An exposed β-strand edge poses a double problem for a binder. Its backbone offers amides and carbonyls that need hydrogen-bond partners in register, while its side chains form a mixed surface of aliphatic, aromatic and polar groups that needs a complementary cover. The site considered here is such an edge, on outer membrane porin protein LC from Enterobacteriaceae, and the binder is a 73-residue miniprotein. All structures and outcomes described are computed predictions, and none has been measured.

Target sequence: MSVDYNIEGFGFVGAYSKSDRTNEQAGDGYGDNAEVWSLAAKYDANNIYAAMMYGETRNMTVLANDHFANKTQNFEAVVQYQFDFGLRPSLGYVYSKGKDLYARDGHKGVDADRVNYIEVGTWYYFNKNMNVYTAYKFNLLDKDDAAITDAATDDQFAVGIVYQF

Starting binder: QFHGRLQLHYSFNHDSEAERAAKRQRIEQARARLRARLQEIAQDDDLSDAEKAEMRRFVYTMFDLLDILEANV

The binder lays its first strand alongside target residues F157 to F165 and rests two helices on the adjoining side chains. Every target residue named below is numbered above 100, and lower numbers belong to the binder. Each round makes one or more replacements in the template, meaning the best design so far.

Round 1 makes the replacement V59→F, which presumably leaves the binder far inferior to the template in predicted binding. Valine, on the second helix, sits against target Y163, and with phenylalanine there the model finds no reliable placement for the binder. The ring is probably too large for that space.

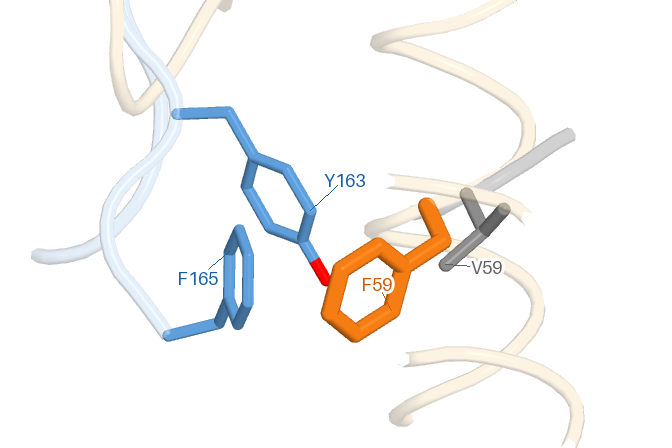
V59→F is overlaid on the earlier pose near target Y163 and F165, with the old side chain gray, the new one orange and target residues blue. These views use one predicted model apiece and draw its polar contacts as dashes; the text goes by what most predictions agree on, which may be fewer bonds.

Under F12→N, N13→D, R33→Q and F58→I in round 2, predicted affinity goes down sharply. In the template, F12 covers target F157 and V159, N13 grazes D155 and Q156, R33 leans on F165, and F58 meets N127, M130 and Y163. The variant has no well-defined binding mode. Losing both aromatic rings is a plausible cause, though no replacement is isolated here.

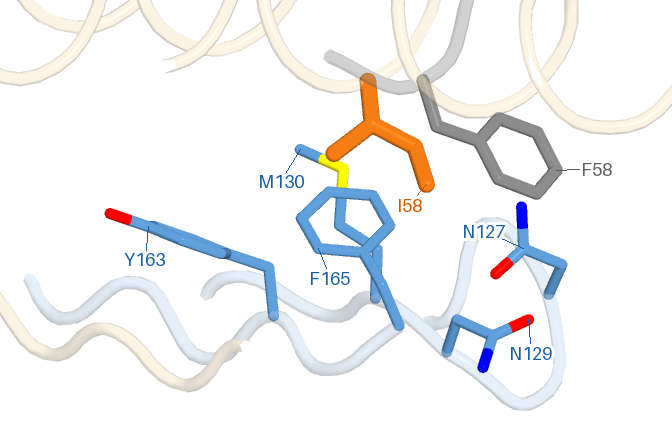
F58→I is shown with target N127, N129, M130 and Y163.

There is reason to expect that R5→G, in round 3, makes binding much weaker. The arginine projects from the binder's strand to lie along target Q164, and without it the complex becomes uncertain. Glycine removes that side chain and frees the backbone, either of which could undermine strand pairing.

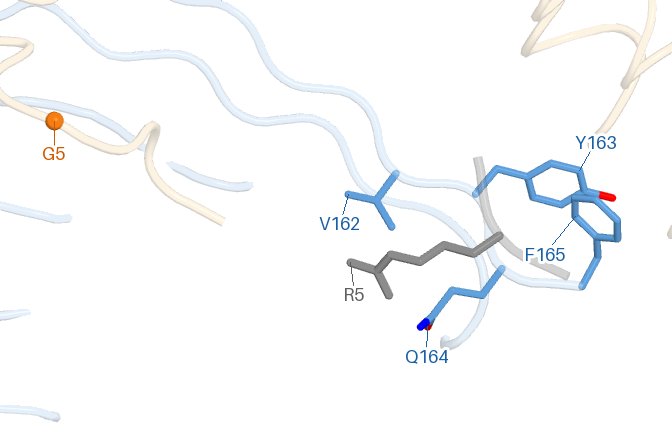
R5→G is overlaid on the earlier pose beside target V162 through F165.

In round 4, calculations indicate that H3→F strongly disfavors complex formation. H3 begins the binder's strand with a main-chain hydrogen bond to target F165, whereas the variant cannot be placed with confidence. Phenylalanine has the same backbone groups, so this contact does not explain the loss.

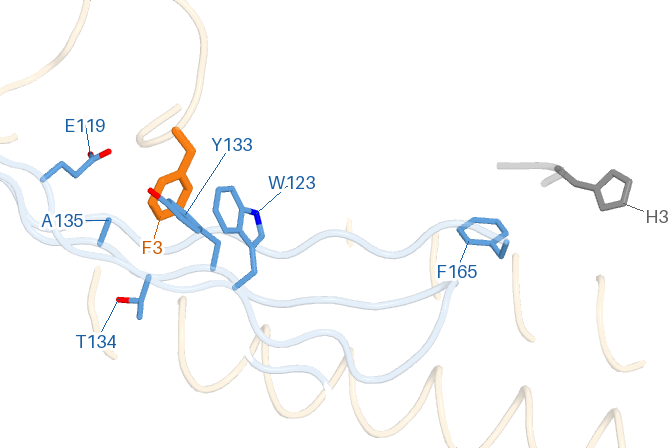
H3→F is overlaid on the earlier pose with target residues including W123, Y133 and F165.

Round 5 tries F12→I, which in modelled binding is far inferior to the template. F12 pairs with the backbone of target F157 and spreads its ring over F157 and V159, and no dependable arrangement survives the change. Since isoleucine is also hydrophobic and suits strands, the reach or flat face of the ring seems to matter.

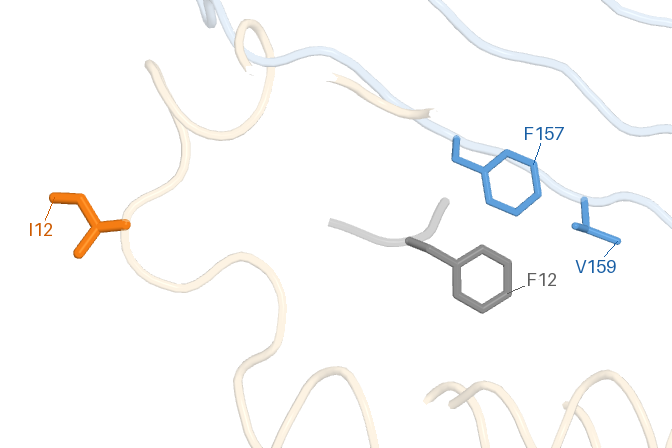
F12→I is overlaid on the earlier pose next to target F157 and V159.

Under H14→Y in round 6, computed affinity goes down. The histidine, in the loop after the binder's strand, forms a hydrogen bond to target D154, while the variant's position on the target is unresolved. The longer tyrosine may be unable to present its donor to the same carboxylate. The starting design remains the template.

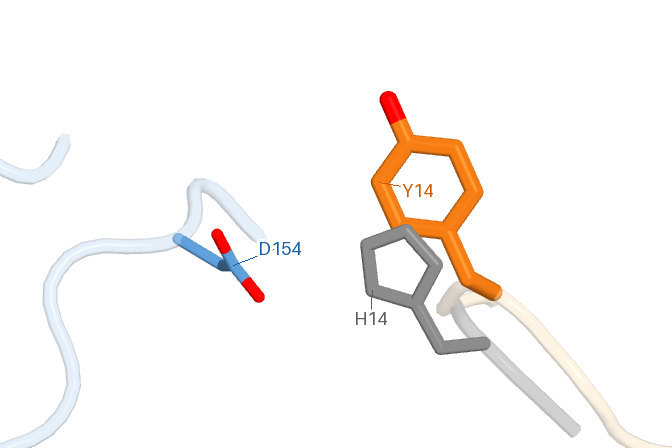
H14→Y appears beside target D154.

Round 7 brings F58→Y, which is expected to make binding stronger. This second-helix ring keeps its contacts with target N127, M130 and Y163 and now reaches N129 too. A hydroxyl plausibly suits the border where nonpolar side chains give way to asparagine amides. The replacement is carried forward.

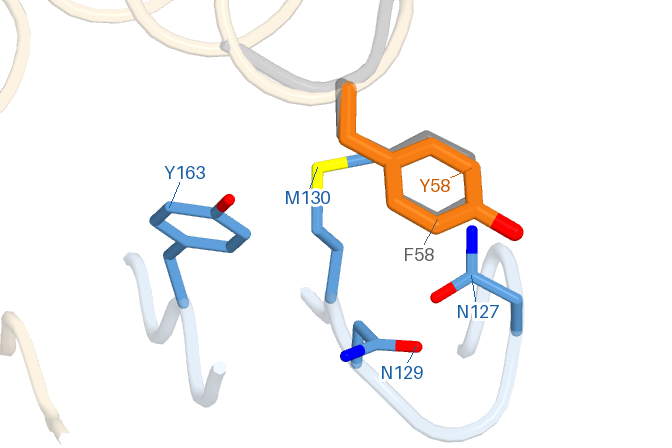
F58→Y is drawn among target N127, N129, M130 and Y163.

Calculations for round 8 indicate that Y10→F favors complex formation. Either residue joins the binder's strand to target V159 through the backbone, and nearby F12 actually loses its contact with V159. The contacts therefore leave the gain unexplained, although a ring without a hydroxyl may suit these nonpolar surroundings. F10 joins Y58 in the template.

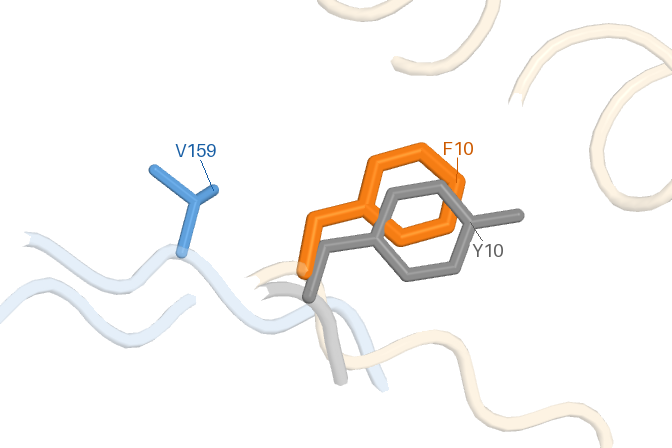
Y10→F is shown opposite target V159.

In round 9, S11→T presumably leaves the binder on par with the template in predicted binding. Serine and threonine both rest against target Q156, so the extra methyl group appears to add little at this strand position. The template keeps serine.

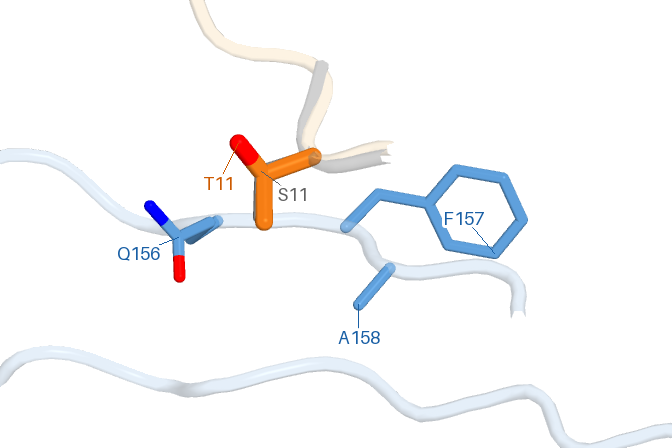
S11→T appears with target Q156, F157 and A158.

Under F10→M, S11→T, N13→V and R37→N in round 10, predicted affinity falls steeply. Beforehand, F10 pairs with target V159, S11 meets Q156, N13 skims D154 and D155, and R37 lies against F165. Afterward, no bound arrangement is credible. Because S11→T is neutral alone, suspicion falls on the other replacements or on their combination.

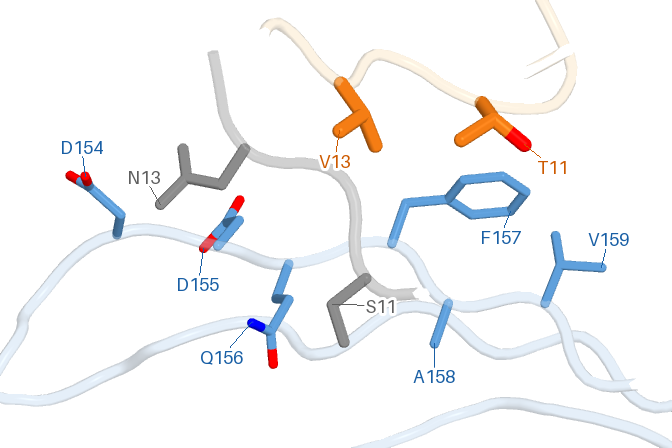
N13→V and S11→T are overlaid on the earlier pose along target D154 through V159.

There is reason to expect that L65→A, in round 11, makes binding much weaker. In the current template this leucine extends from the second helix to target F126, V132 and I161, and the alanine variant has no settled position. A methyl group is probably too short to cover that hydrophobic patch.

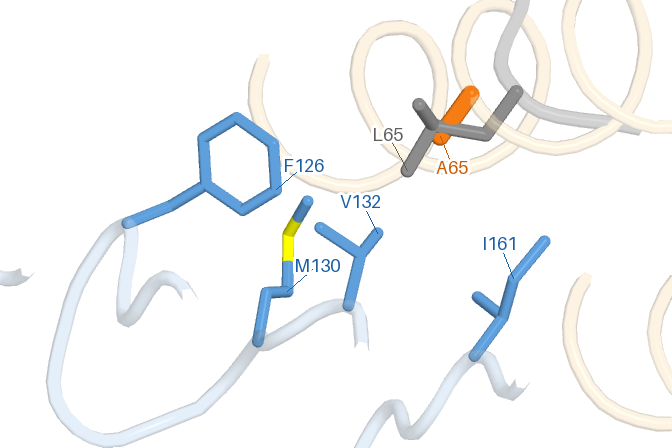
L65→A is overlaid on the earlier pose facing target F126, M130, V132 and I161.

In round 12, calculations indicate that R37→N is neutral toward complex formation. Asparagine preserves this first-helix contact with target F165 and adds a hydrogen bond to Y163, perhaps only repaying the cost of taking polar groups out of water. The loss in round 10 now points toward F10→M, N13→V or a joint effect. The template retains arginine.

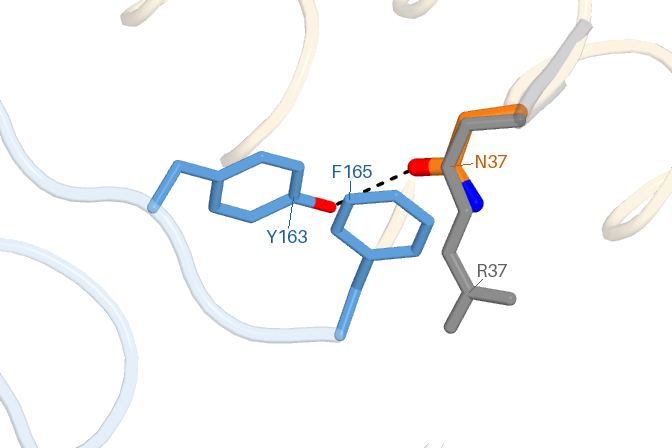
R37→N is drawn with target Y163 and F165.

Round 13 combines F2→V, R5→Y, S11→A and L65→F, and the binder is predicted to be inferior to the template. Where F2 lies against target K128, Q164 and F165, valine only brushes F165. Y5 stays against Q164 but lacks the arginine's hydrogen bond, A11 still meets Q156, and F65 keeps V132 and I161 while giving up F126.

Elsewhere, binder L8 and H9 gain contact with target I161 and Y133, respectively, and Y58 trades its contact with N129 for a hydrogen bond to N127. The losses apparently outweigh these gains, but cannot be assigned to one replacement.

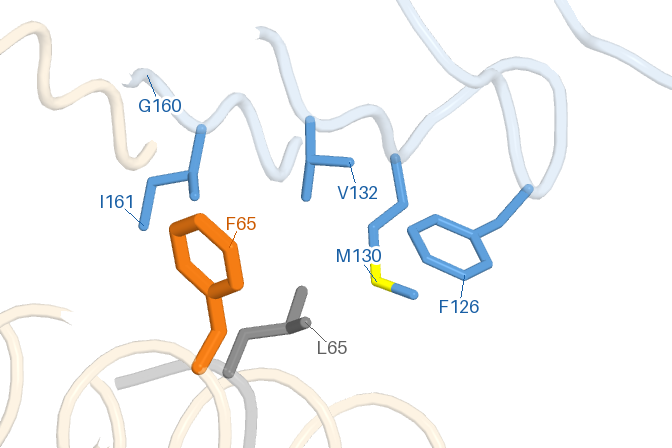
L65→F is shown with target F126, M130, V132 and I161.

Under G4→A, L8→A, L34→V and R37→H in round 14, modelled affinity drops a long way. G4 and L8 form main-chain hydrogen bonds with target F165 and I161, while L34 and R37 bear on Y163 and F165 from the first helix. The variant yields no trustworthy complex. Crowding at the glycine and shortening of the leucines are both possible causes, which this round cannot separate.

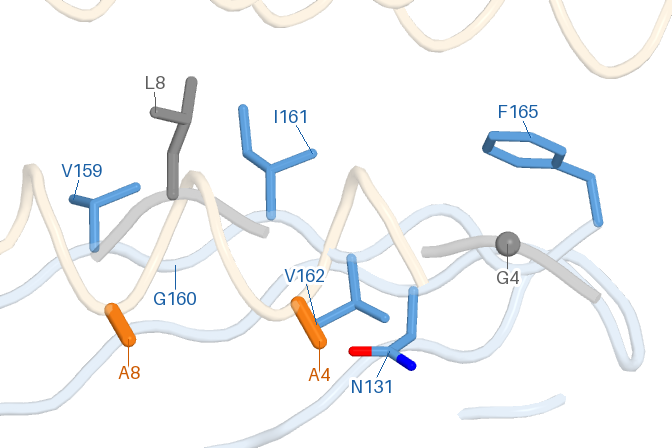
L8→A and G4→A are overlaid on the earlier pose with target residues including V159, I161 and F165.

Round 15 introduces H9→Y, S11→T, R33→I and N72→L, which together are expected to make binding stronger. H9 only skims target A158, V159 and G160, whereas tyrosine settles against Y133 and A158. T11 and I33 maintain the contacts with Q156 and F165, and L72 lightly reaches F157 and V159, where asparagine has no lasting partner. Binder F2 also gains target N129 and T61 gains F126, while Y58 loses N129 and L65 loses I161.

The larger ring at position 9 is an attractive explanation, as is the added nonpolar surface on the helices, but the credit belongs to the group. All four replacements enter the template.

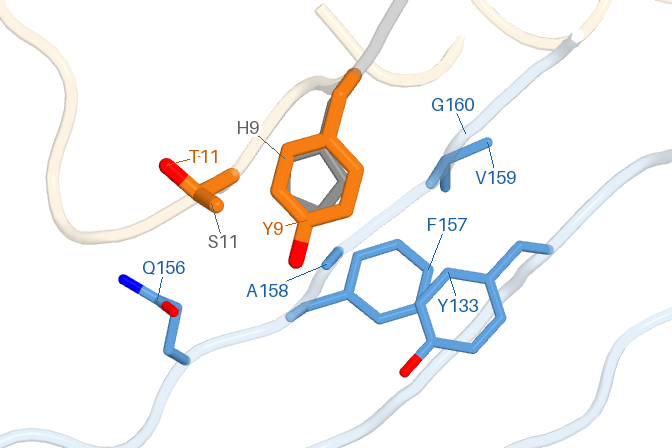
H9→Y and S11→T appear with target Y133 and Q156 through G160.

Calculations for round 16 indicate that T11→I neither favors nor disfavors the complex. Both β-branched side chains lie against target Q156, which suggests that a hydroxyl is dispensable here. Threonine stays in the template.

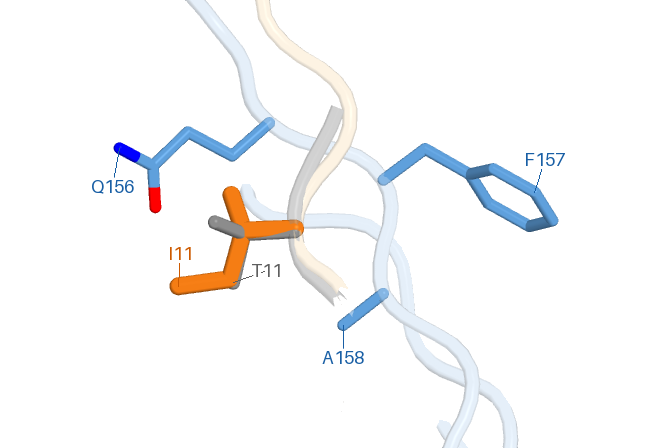
T11→I is drawn beside target Q156, F157 and A158.

In round 17, L65→M leaves predicted binding on par with the template. Leucine at this stage touches target F126, and methionine touches V132 instead. Set beside the alanine result, this suggests that the position needs nonpolar bulk but allows some freedom in where it lands. Leucine is retained.

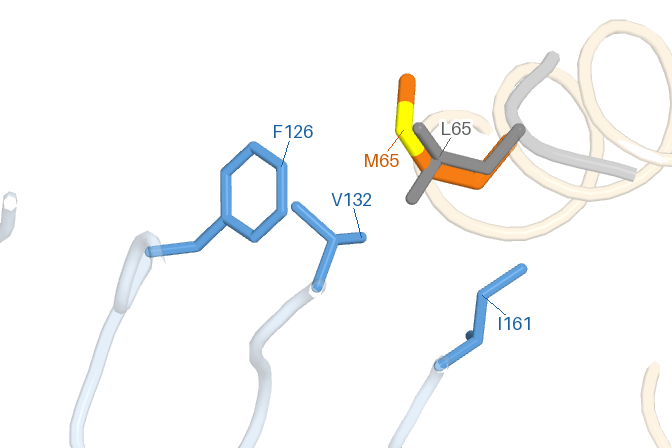
L65→M is shown facing target F126, V132 and I161.

Under F2→P in round 18, computed affinity holds steady. Phenylalanine, in the binder's N-terminal loop, rests on target N129, Q164 and F165, while proline makes only glancing contact with them. Either these peripheral contacts contribute little, or proline's rigidity compensates for them. The template is unchanged.

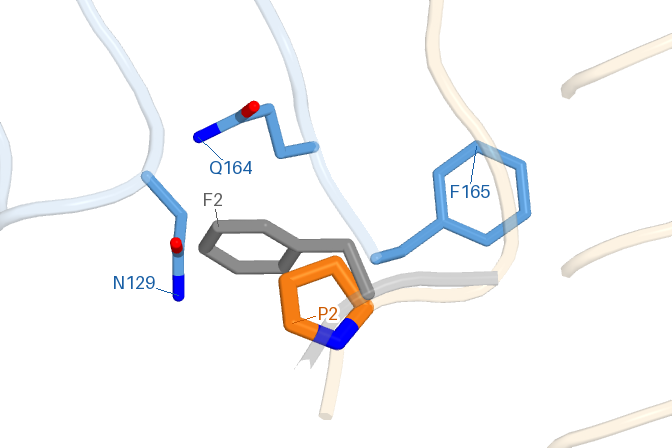
F2→P appears near target N129, Q164 and F165.

There is reason to expect that H3→L, M62→V, L69→Y and L72→W, in round 19, make binding much weaker. H3 both hydrogen-bonds to and leans on target F165. On the second helix, M62 spans M130, I161 and Y163, L69 meets V159, and L72 grazes F157 and V159. The model cannot place the variant reliably. Loss of the histidine, a shorter side chain at 62 and crowding by the new rings could each contribute.

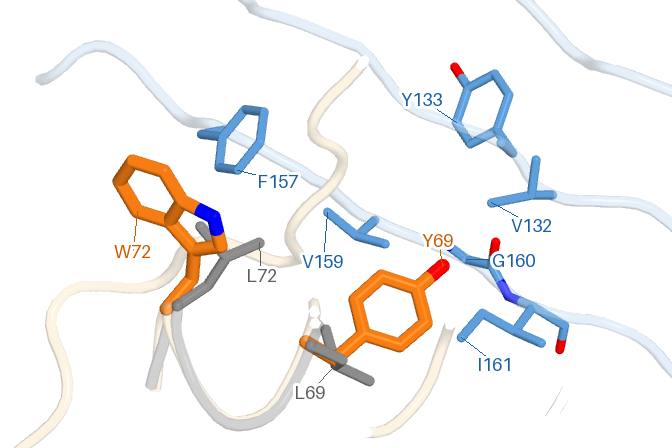
L72→W and L69→Y are overlaid on the earlier pose with target residues including F157, V159 and I161.

The best design overall is the template formed in round 15, which is predicted to bind far better than the starting binder. It carries H9→Y, Y10→F, S11→T, R33→I, F58→Y and N72→L.

Its sequence is: QFHGRLQLYFTFNHDSEAERAAKRQRIEQARAILRARLQEIAQDDDLSDAEKAEMRRYVYTMFDLLDILEALV

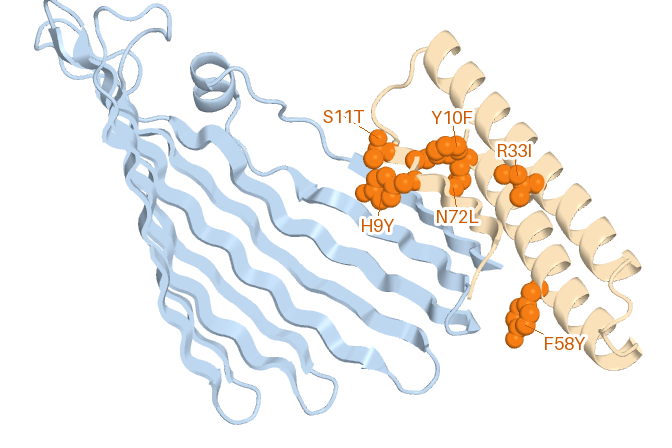
The whole final complex shows the target in pale blue and the binder in pale orange, with side chains that differ from the start as orange spheres.

For this target, the predictions favor a binder strand that pairs with the edge from F157 to F165 through binder positions 3, 4, 6, 8, 10 and 12. Along that strand they prefer histidine to phenylalanine at 3, arginine to glycine at 5, phenylalanine to tyrosine at 10, and phenylalanine to isoleucine at 12. Tyrosine at 9, facing target Y133, belongs to a favorable combination. The helices supply a mostly nonpolar cover, with a compact valine at 59 against target Y163, methionine at 62 across M130, I161 and Y163, leucine or methionine at 65, and tyrosine at 58 where the surface turns polar.

The predictions leave latitude at binder position 11, and tolerate proline at 2 and asparagine at 37. They argue against glycine at 5, a bulky ring at 59, truncation at 65, tyrosine in place of the loop histidine at 14, and treating hydrophobic side chains as interchangeable regardless of size and shape.